# Interface substitutions in a minibinder against a Burkholderiales ABM domain protein

A phenylalanine projecting from a helix gave an aromatic landmark to a largely polar site on the target, an ABM domain-containing protein from Burkholderiales. Mutants of a 79-residue minibinder against this site were each compared with the running best. All structures, and every verdict on whether binding rose, fell or held, were computed rather than measured.

Target sequence: MSDTSSQTAPTSAGGSFLQVIAQYHVKPGLGDQVGALLVELTEATRREAKNLAYAFYRSPQDADRYVILEQYTDASGLDEHRASEHFQRLGFGTIIPMLVSREVTSYVVRTSADGKPVDAVKT

Starting binder: GGELYHRELNRLLRDVSESRQRIVREAFAGFREVVREEPPERQEELARTGVKILLDDYGLITDEERKEEFARAFIAWLD

A model of the two together, with the target as the first chain:
Amino acid sequence: MSDTSSQTAPTSAGGSFLQVIAQYHVKPGLGDQVGALLVELTEATRREAKNLAYAFYRSPQDADRYVILEQYTDASGLDEHRASEHFQRLGFGTIIPMLVSREVTSYVVRTSADGKPVDAVKT
Amino acid sequence: GGELYHRELNRLLRDVSESRQRIVREAFAGFREVVREEPPERQEELARTGVKILLDDYGLITDEERKEEFARAFIAWLD
């Protein structure tokens, strides 16, 4: 695993990952509170075995808007994320009630042998 | 009061792999516990909103009337 000799990588000749883009529109004035919760959710999500990346960003034009960029090994990683204790508590239990709206889009991204994206199909 | 909920969820998951069925069942059961931690007067609206999001996130129901029917079954299961 730590050695890049690639003898056991089943996807080294081509693979895929799941890209998720979540857009949160937070109820007026709750942007700071949601930001603090997203820090905690980010830390917990990055510990998931199938999470490859998780980061969020706040709009400089609207303090109550966030985008969250997530990557998982596959759709099962996202399924497990949604069922996790931290997402149930922080996501469904706390953050989501603070939102005016939530939009989540996901894509299966195909990669070349060197890991570069070459195609994306919306799921 | 959860008989309708379980019957409807079983129907939705009929053609879904066993491993995914387990994950989805865990998600709804976990959400039930989150809802039950809230004051009783907030539970119905939280459940309705969150169930519809879970249905969308897992791609289980697209028709809004059917989502509402399932949400009502879930709400009955809160007891």

In the starting model, binder helix 2 ran past target Asp79, Glu80, Ala83, Gln88 and Phe92. Binder helix 3 met target Asp79, Arg82, Phe92, Ile96 and Arg102.

## 1. I23L and D57S

Together, I23L and D57S were predicted to weaken binding. Binder Ile23 had rested against target Asp79 and Glu80, while binder Asp57 formed salt bridges with target Arg82 and Arg102 and a backbone hydrogen bond with Arg82. The mutant could not be placed reliably. Serine cannot offset the charge of the arginines, a plausible cost, although the leucine may also have contributed.

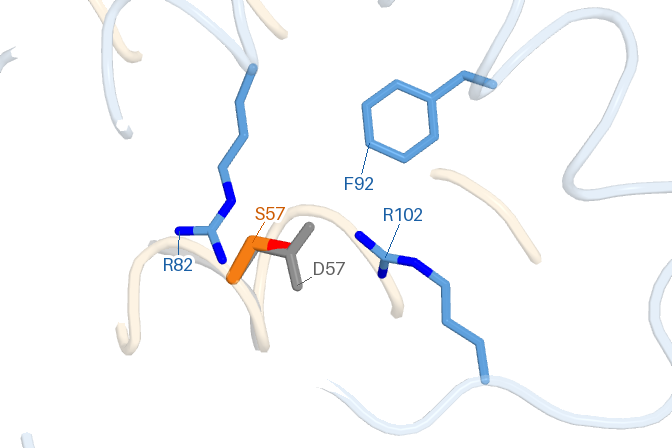
D57S overlaid on the earlier pose, with the old side chain in gray, the new one in orange and target Arg82, Phe92 and Arg102 in blue. The close-ups each come from a single predicted structure, whose polar contacts are dashed; the description keeps to bonds found in a majority of the models.

## 2. I23K and Y58F

Weaker binding was also predicted for I23K with Y58F. The first substitution put a positive charge where binder Ile23 had met target Asp79 and Glu80. The second removed the hydroxyl of binder Tyr58, which had hydrogen-bonded to the backbone of target Asp79. A lysine might seem suited to these acidic neighbours, but no dependable pose emerged to show what went amiss.

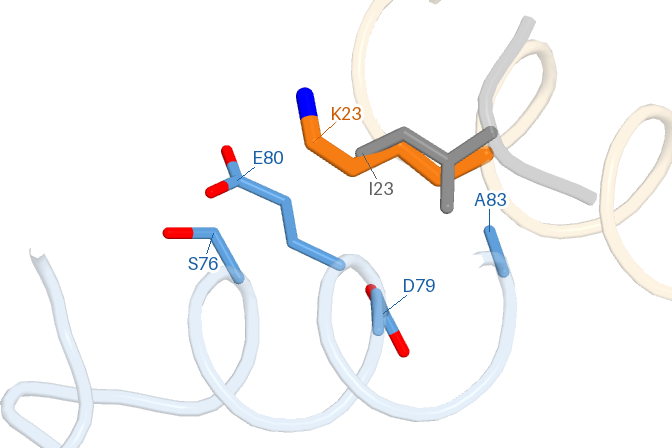
I23K beside target Ser76, Asp79, Glu80 and Ala83.

## 3. I53V and L54K

The mutant carrying I53V and L54K was predicted to bind more weakly than the start, which remained the running best. On binder helix 3, Ile53 had contacted target Phe92 and Ile96, and Leu54 also lay against Phe92. The new arrangement was uncertain. Shortening one side chain and charging the other probably left this hydrophobic patch less well covered.

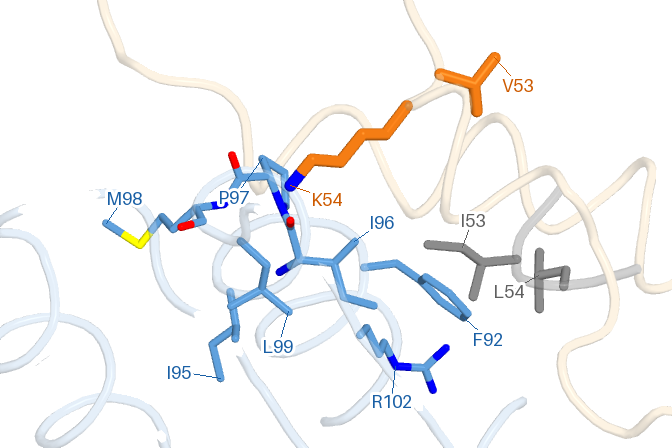
I53V and L54K on the earlier pose, with target Phe92, Ile95, Ile96, Pro97, Met98, Leu99 and Arg102.

## 4. I23A and G30I

Combining I23A with G30I was predicted to strengthen binding greatly, and both were carried forward. Binder Gly30 had only grazed target Gln88, whereas Ile30 packed against target Glu85 and Gln88. Binder Ala23 kept the contact with target Asp79 but gave up Glu80. Elsewhere, binder Val34 reached target Arg89, and binder Ala27 and Phe31 lost their backbone hydrogen bonds to target Gln88.

Isoleucine probably filled vacant space against the methylene groups of these polar side chains, and replacing glycine may have steadied helix 2. Neither substitution was tested alone, so the credit belonged to the pair.

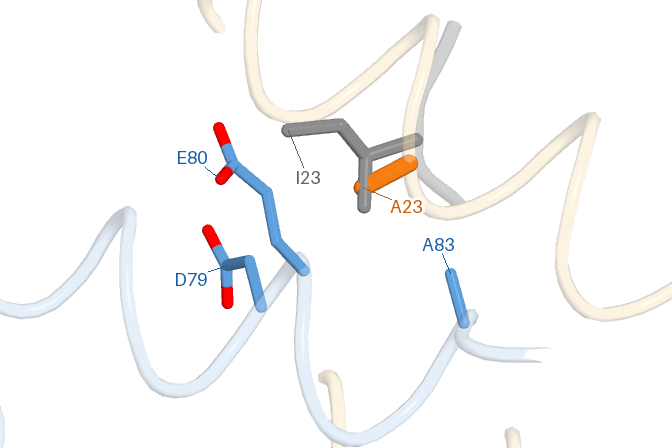
I23A beside target Asp79, Glu80 and Ala83.

## 5. I30N and D57Y

Relative to the new running best, I30N with D57Y was predicted to weaken binding sharply. Asparagine made binder position 30 polar where isoleucine had lain against target Glu85 and Gln88. Tyrosine removed the carboxylate that paired with target Arg82 and Arg102. Either could have mattered, and the modelled complex was too uncertain to separate them.

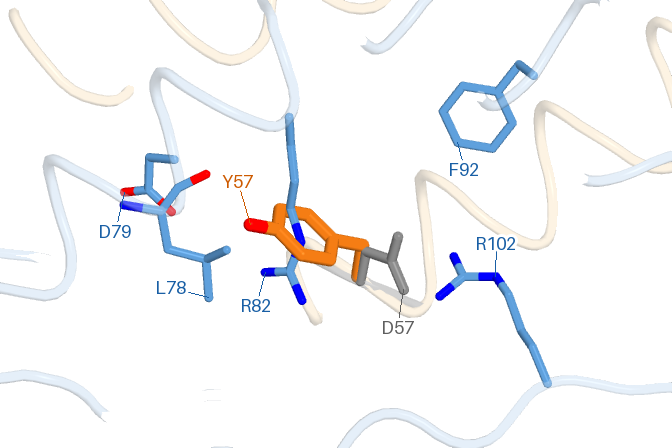
D57Y on the earlier pose, with target Leu78, Asp79, Arg82, Phe92 and Arg102.

## 6. I30H and Y58E

I30H and Y58E gave much weaker predicted binding and no trustworthy pose. Histidine replaced the aliphatic side chain facing target Glu85 and Gln88. Glutamate replaced binder Tyr58, which had rested on target Asp79 and Arg82. Although an acid could pair with Arg82, repulsion from Asp79 may have outweighed any benefit.

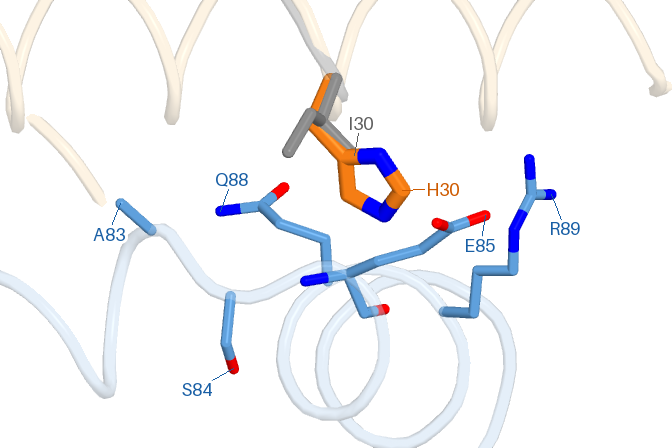
I30H on the earlier pose, with target Ala83, Ser84, Glu85, Gln88 and Arg89.

## 7. D57Y and Y58H

The adjacent substitutions D57Y and Y58H were predicted to weaken binding severely. Binder Asp57 and Tyr58 had jointly engaged target Asp79, Arg82 and Arg102, and no convincing placement was found without them. Every mutant lacking Asp57 had lost ground, which suggested that its salt bridges mattered, though each also carried a second substitution.

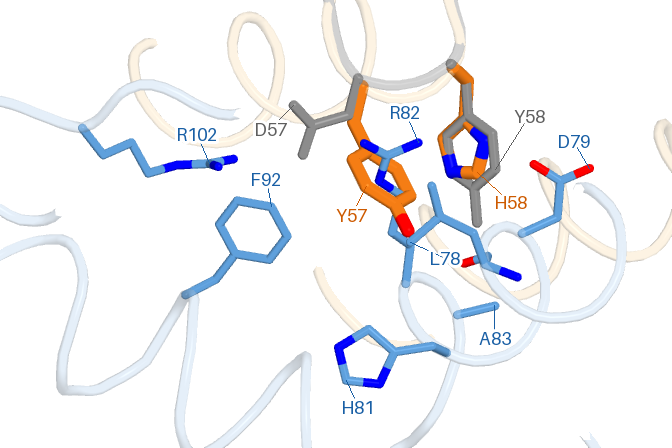
D57Y and Y58H on the earlier pose, with target Leu78, Asp79, His81, Arg82, Ala83, Phe92 and Arg102.

## 8. A23V and E26Y

With A23V and E26Y, predicted binding weakened. Binder Val23 reached target Glu80 as well as Asp79, while binder Tyr26, like the glutamate before it, only brushed target Ala83. Binder Ala27 regained its backbone hydrogen bond to target Gln88, but binder Ile30 lost touch with target Glu85. That loss may have counted, although the contacts did not clearly explain the result.

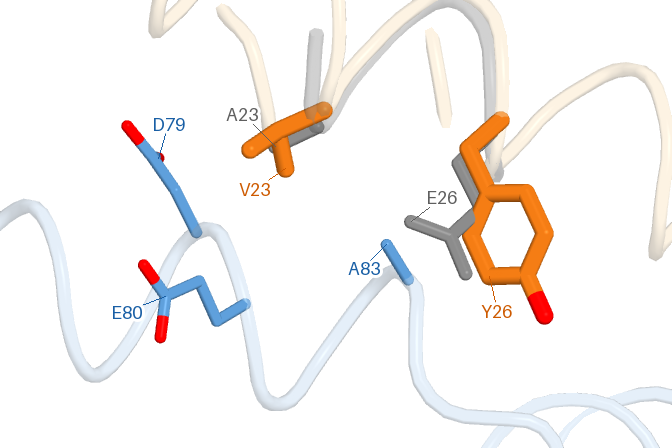
A23V and E26Y beside target Asp79, Glu80 and Ala83.

## 9. L54E and Y58R

Introducing L54E and Y58R was predicted to weaken binding greatly and left the pose unresolved. Binder Leu54 had covered part of target Phe92, and binder Tyr58 had lain against target Asp79 and Arg82. A carboxylate would be costly to bury against a phenyl ring, and the new arginine may have been repelled by Arg82.

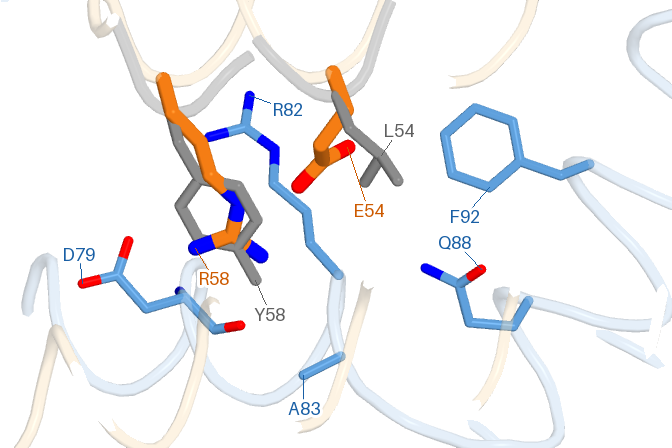
Y58R and L54E on the earlier pose, with target Asp79, Arg82, Ala83, Gln88 and Phe92.

## 10. A27E and L46M

The A27E and L46M mutant was expected to bind far more weakly. Binder Ala27 had sat against target Ala83, whereas binder Leu46 made only marginal contact with target Phe92 and Pro97. No reliable complex was obtained. Facing alanines let helices approach closely, so glutamate may have lacked room, though an effect of the methionine could not be excluded.

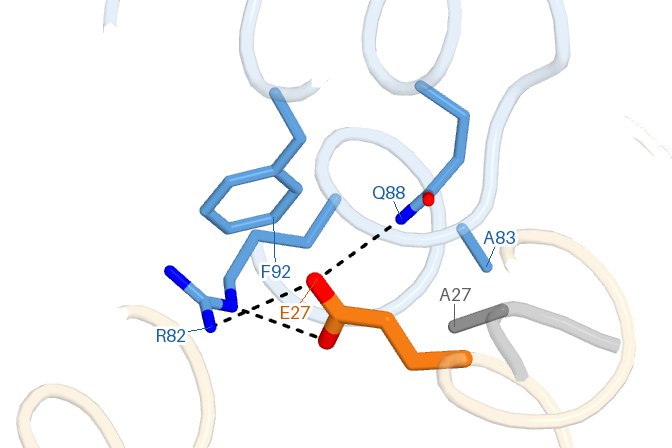
A27E beside target Arg82, Ala83, Gln88 and Phe92.

## 11. S17P and L54Q

S17P with L54Q was predicted to strengthen binding by a large margin, and this mutant became the running best. Binder Gln54 preserved the leucine's contact with target Phe92 and added a hydrogen bond to target Gln88. A neutral amide may suit this border between aromatic and polar surface better than the charged groups tried earlier.

Binder position 17, in a loop, had no persistent target contact before or after. Proline could nonetheless have helped by stiffening the loop, and its share of the gain was not isolated.

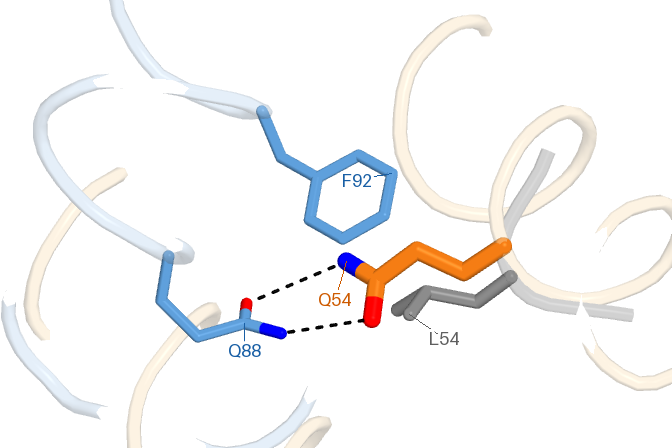
L54Q beside target Gln88 and Phe92.

## 12. F31N and E37K

Pairing F31N with E37K weakened predicted binding drastically. Binder Phe31 had packed against target Phe92, and binder Glu37 had formed a salt bridge with target Arg89. The mutant's position was indeterminate, but losing the aromatic contact and turning a charge attraction into a repulsion were both plausible causes.

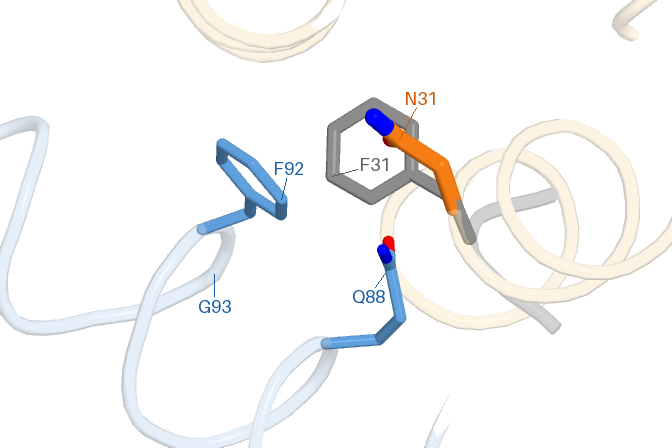
F31N beside target Gln88, Phe92 and Gly93.

## 13. A23V and Y58V

A23V and Y58V were predicted to leave binding about unchanged, so the running best was retained. Binder Val23 again added target Glu80 to its contact with Asp79. Binder Val58 lost the tyrosine's hydrogen bond and packing with target Asp79 and scarcely reached Arg82. The tyrosine thus appeared dispensable, although opposing effects of the two substitutions might have cancelled.

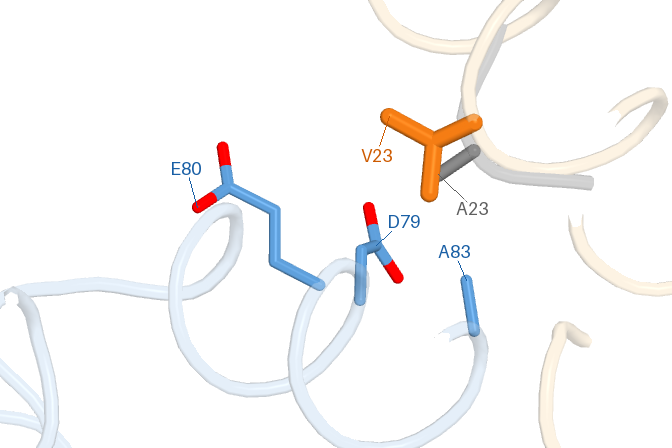
A23V beside target Asp79, Glu80 and Ala83.

## 14. V34A and Q54M

For V34A with Q54M, the prediction was much weaker binding, without a credible pose. Alanine shortened binder Val34, which had leaned on target Gln88 and Arg89. Methionine could in principle still cover target Phe92, but it lacked the amide through which binder Gln54 bonded to Gln88. Both substitutions may therefore have loosened the hold on the same target glutamine.

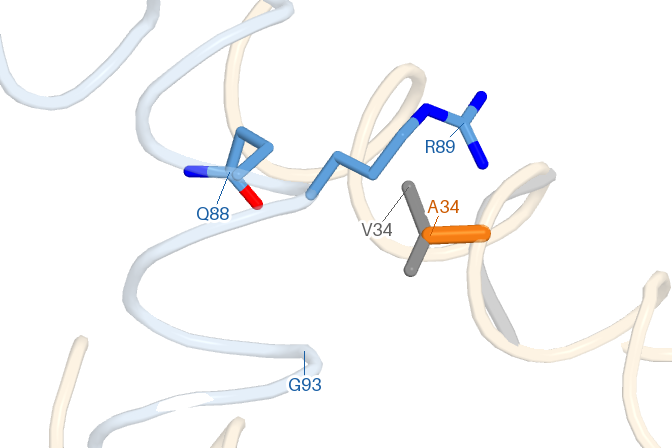
V34A on the earlier pose, with target Gln88, Arg89 and Gly93.

## 15. E26K and Y58F

E26K and Y58F were predicted to strengthen binding, and both entered the running best. Binder Lys26 packed against target Ala83, which the glutamate had hardly reached. Binder Phe58 stayed against target Asp79 and Arg82 while giving up the hydrogen bond to the Asp79 backbone.

Lysine may also have complemented the acidic residues on this stretch of the target, though the two effects were not separated. The result hinted that I23K, rather than Y58F, had been the liability in mutant 2, albeit in a different background.

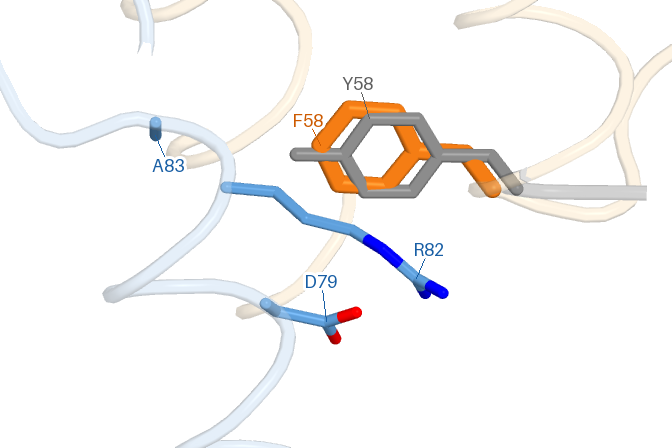
Y58F beside target Asp79, Arg82 and Ala83.

## 16. K26L and L46T

The combination of K26L and L46T was predicted to weaken binding greatly. Binder Lys26 had contacted target Ala83, and binder Leu46 had skimmed target Phe92, Gly93 and Pro97. Neither replacement held a consistent contact, the binder shifted, and its Ala23 left target Asp79. Leu46 may have supported the binder's own fold, but the contacts alone did not account for so large a loss.

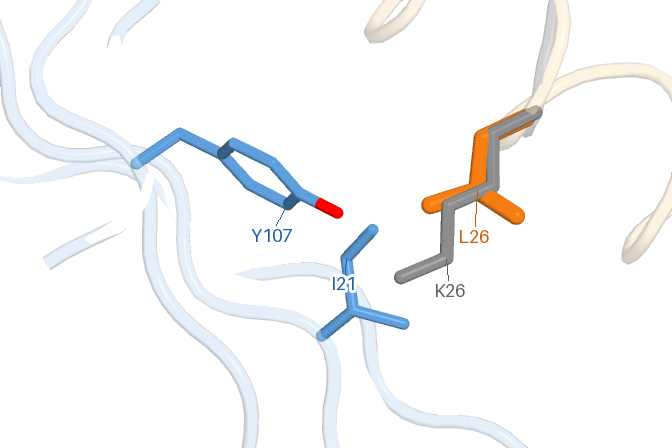
K26L with the old binder overlaid on the new pose, showing target Ile21 and Tyr107.

## 17. A27Y and F58Y

A27Y, together with the reversion F58Y, was predicted to weaken binding severely, and no secure pose was found. Binder Phe58 had rested on target Asp79 and Arg82, but tyrosine had fitted there in earlier designs. Suspicion therefore fell mainly on binder position 27, where a large ring probably could not occupy the alanine's space against target Ala83.

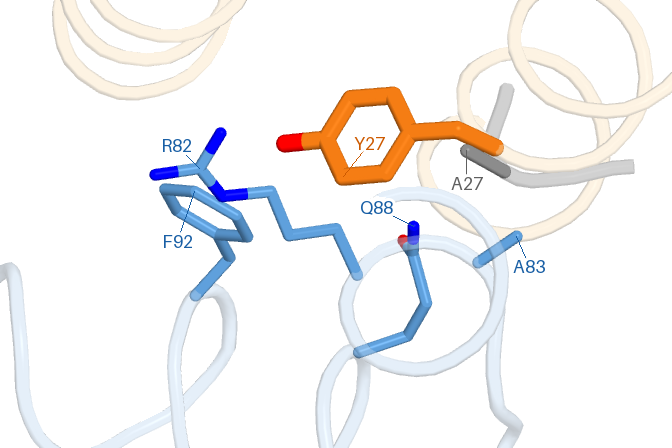
A27Y beside target Arg82, Ala83, Gln88 and Phe92.

## The best design and the target's preferences

Mutant 15 was the best overall, carrying S17P, I23A, E26K, G30I, L54Q and Y58F. It was predicted to bind far more strongly than the start, through a confidently modelled interface.

Final binder: GGELYHRELNRLLRDVPESRQRAVRKAFAIFREVVREEPPERQEELARTGVKIQLDDFGLITDEERKEEFARAFIAWLD

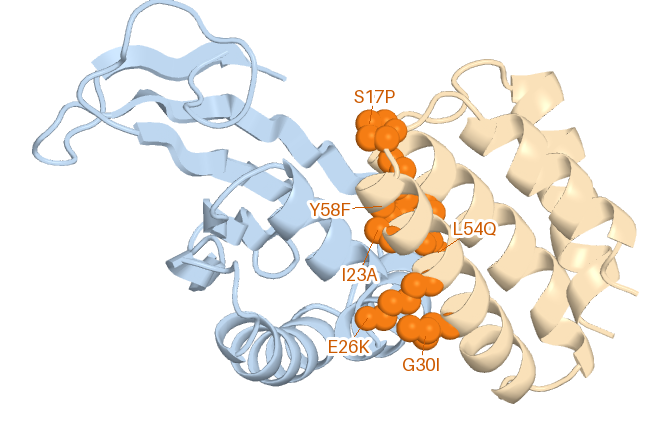
The final complex, with the target in pale blue, the binder in pale orange and side chains that differ from the start as orange spheres.

Around target Phe92, the predictions favored hydrophobic cover from binder Phe31 and Ile53, together with a neutral Gln54 that also hydrogen-bonded to target Gln88. They favored aliphatic side chains at binder positions 30 and 34 along target Glu85, Gln88 and Arg89, and a small Ala27 beside Lys26 against target Ala83. An acid at binder position 57 paired with target Arg82 and Arg102. Target Asp79 was met by binder Ala23, Phe58 and Arg20, whose salt bridge was never tested.

The predictions disfavored mutants with bulk at binder position 27, polar residues at 30 or 31, charge at 54 or 58, or no acid at 57. Because substitutions always came in pairs, these preferences for individual positions remained inferences.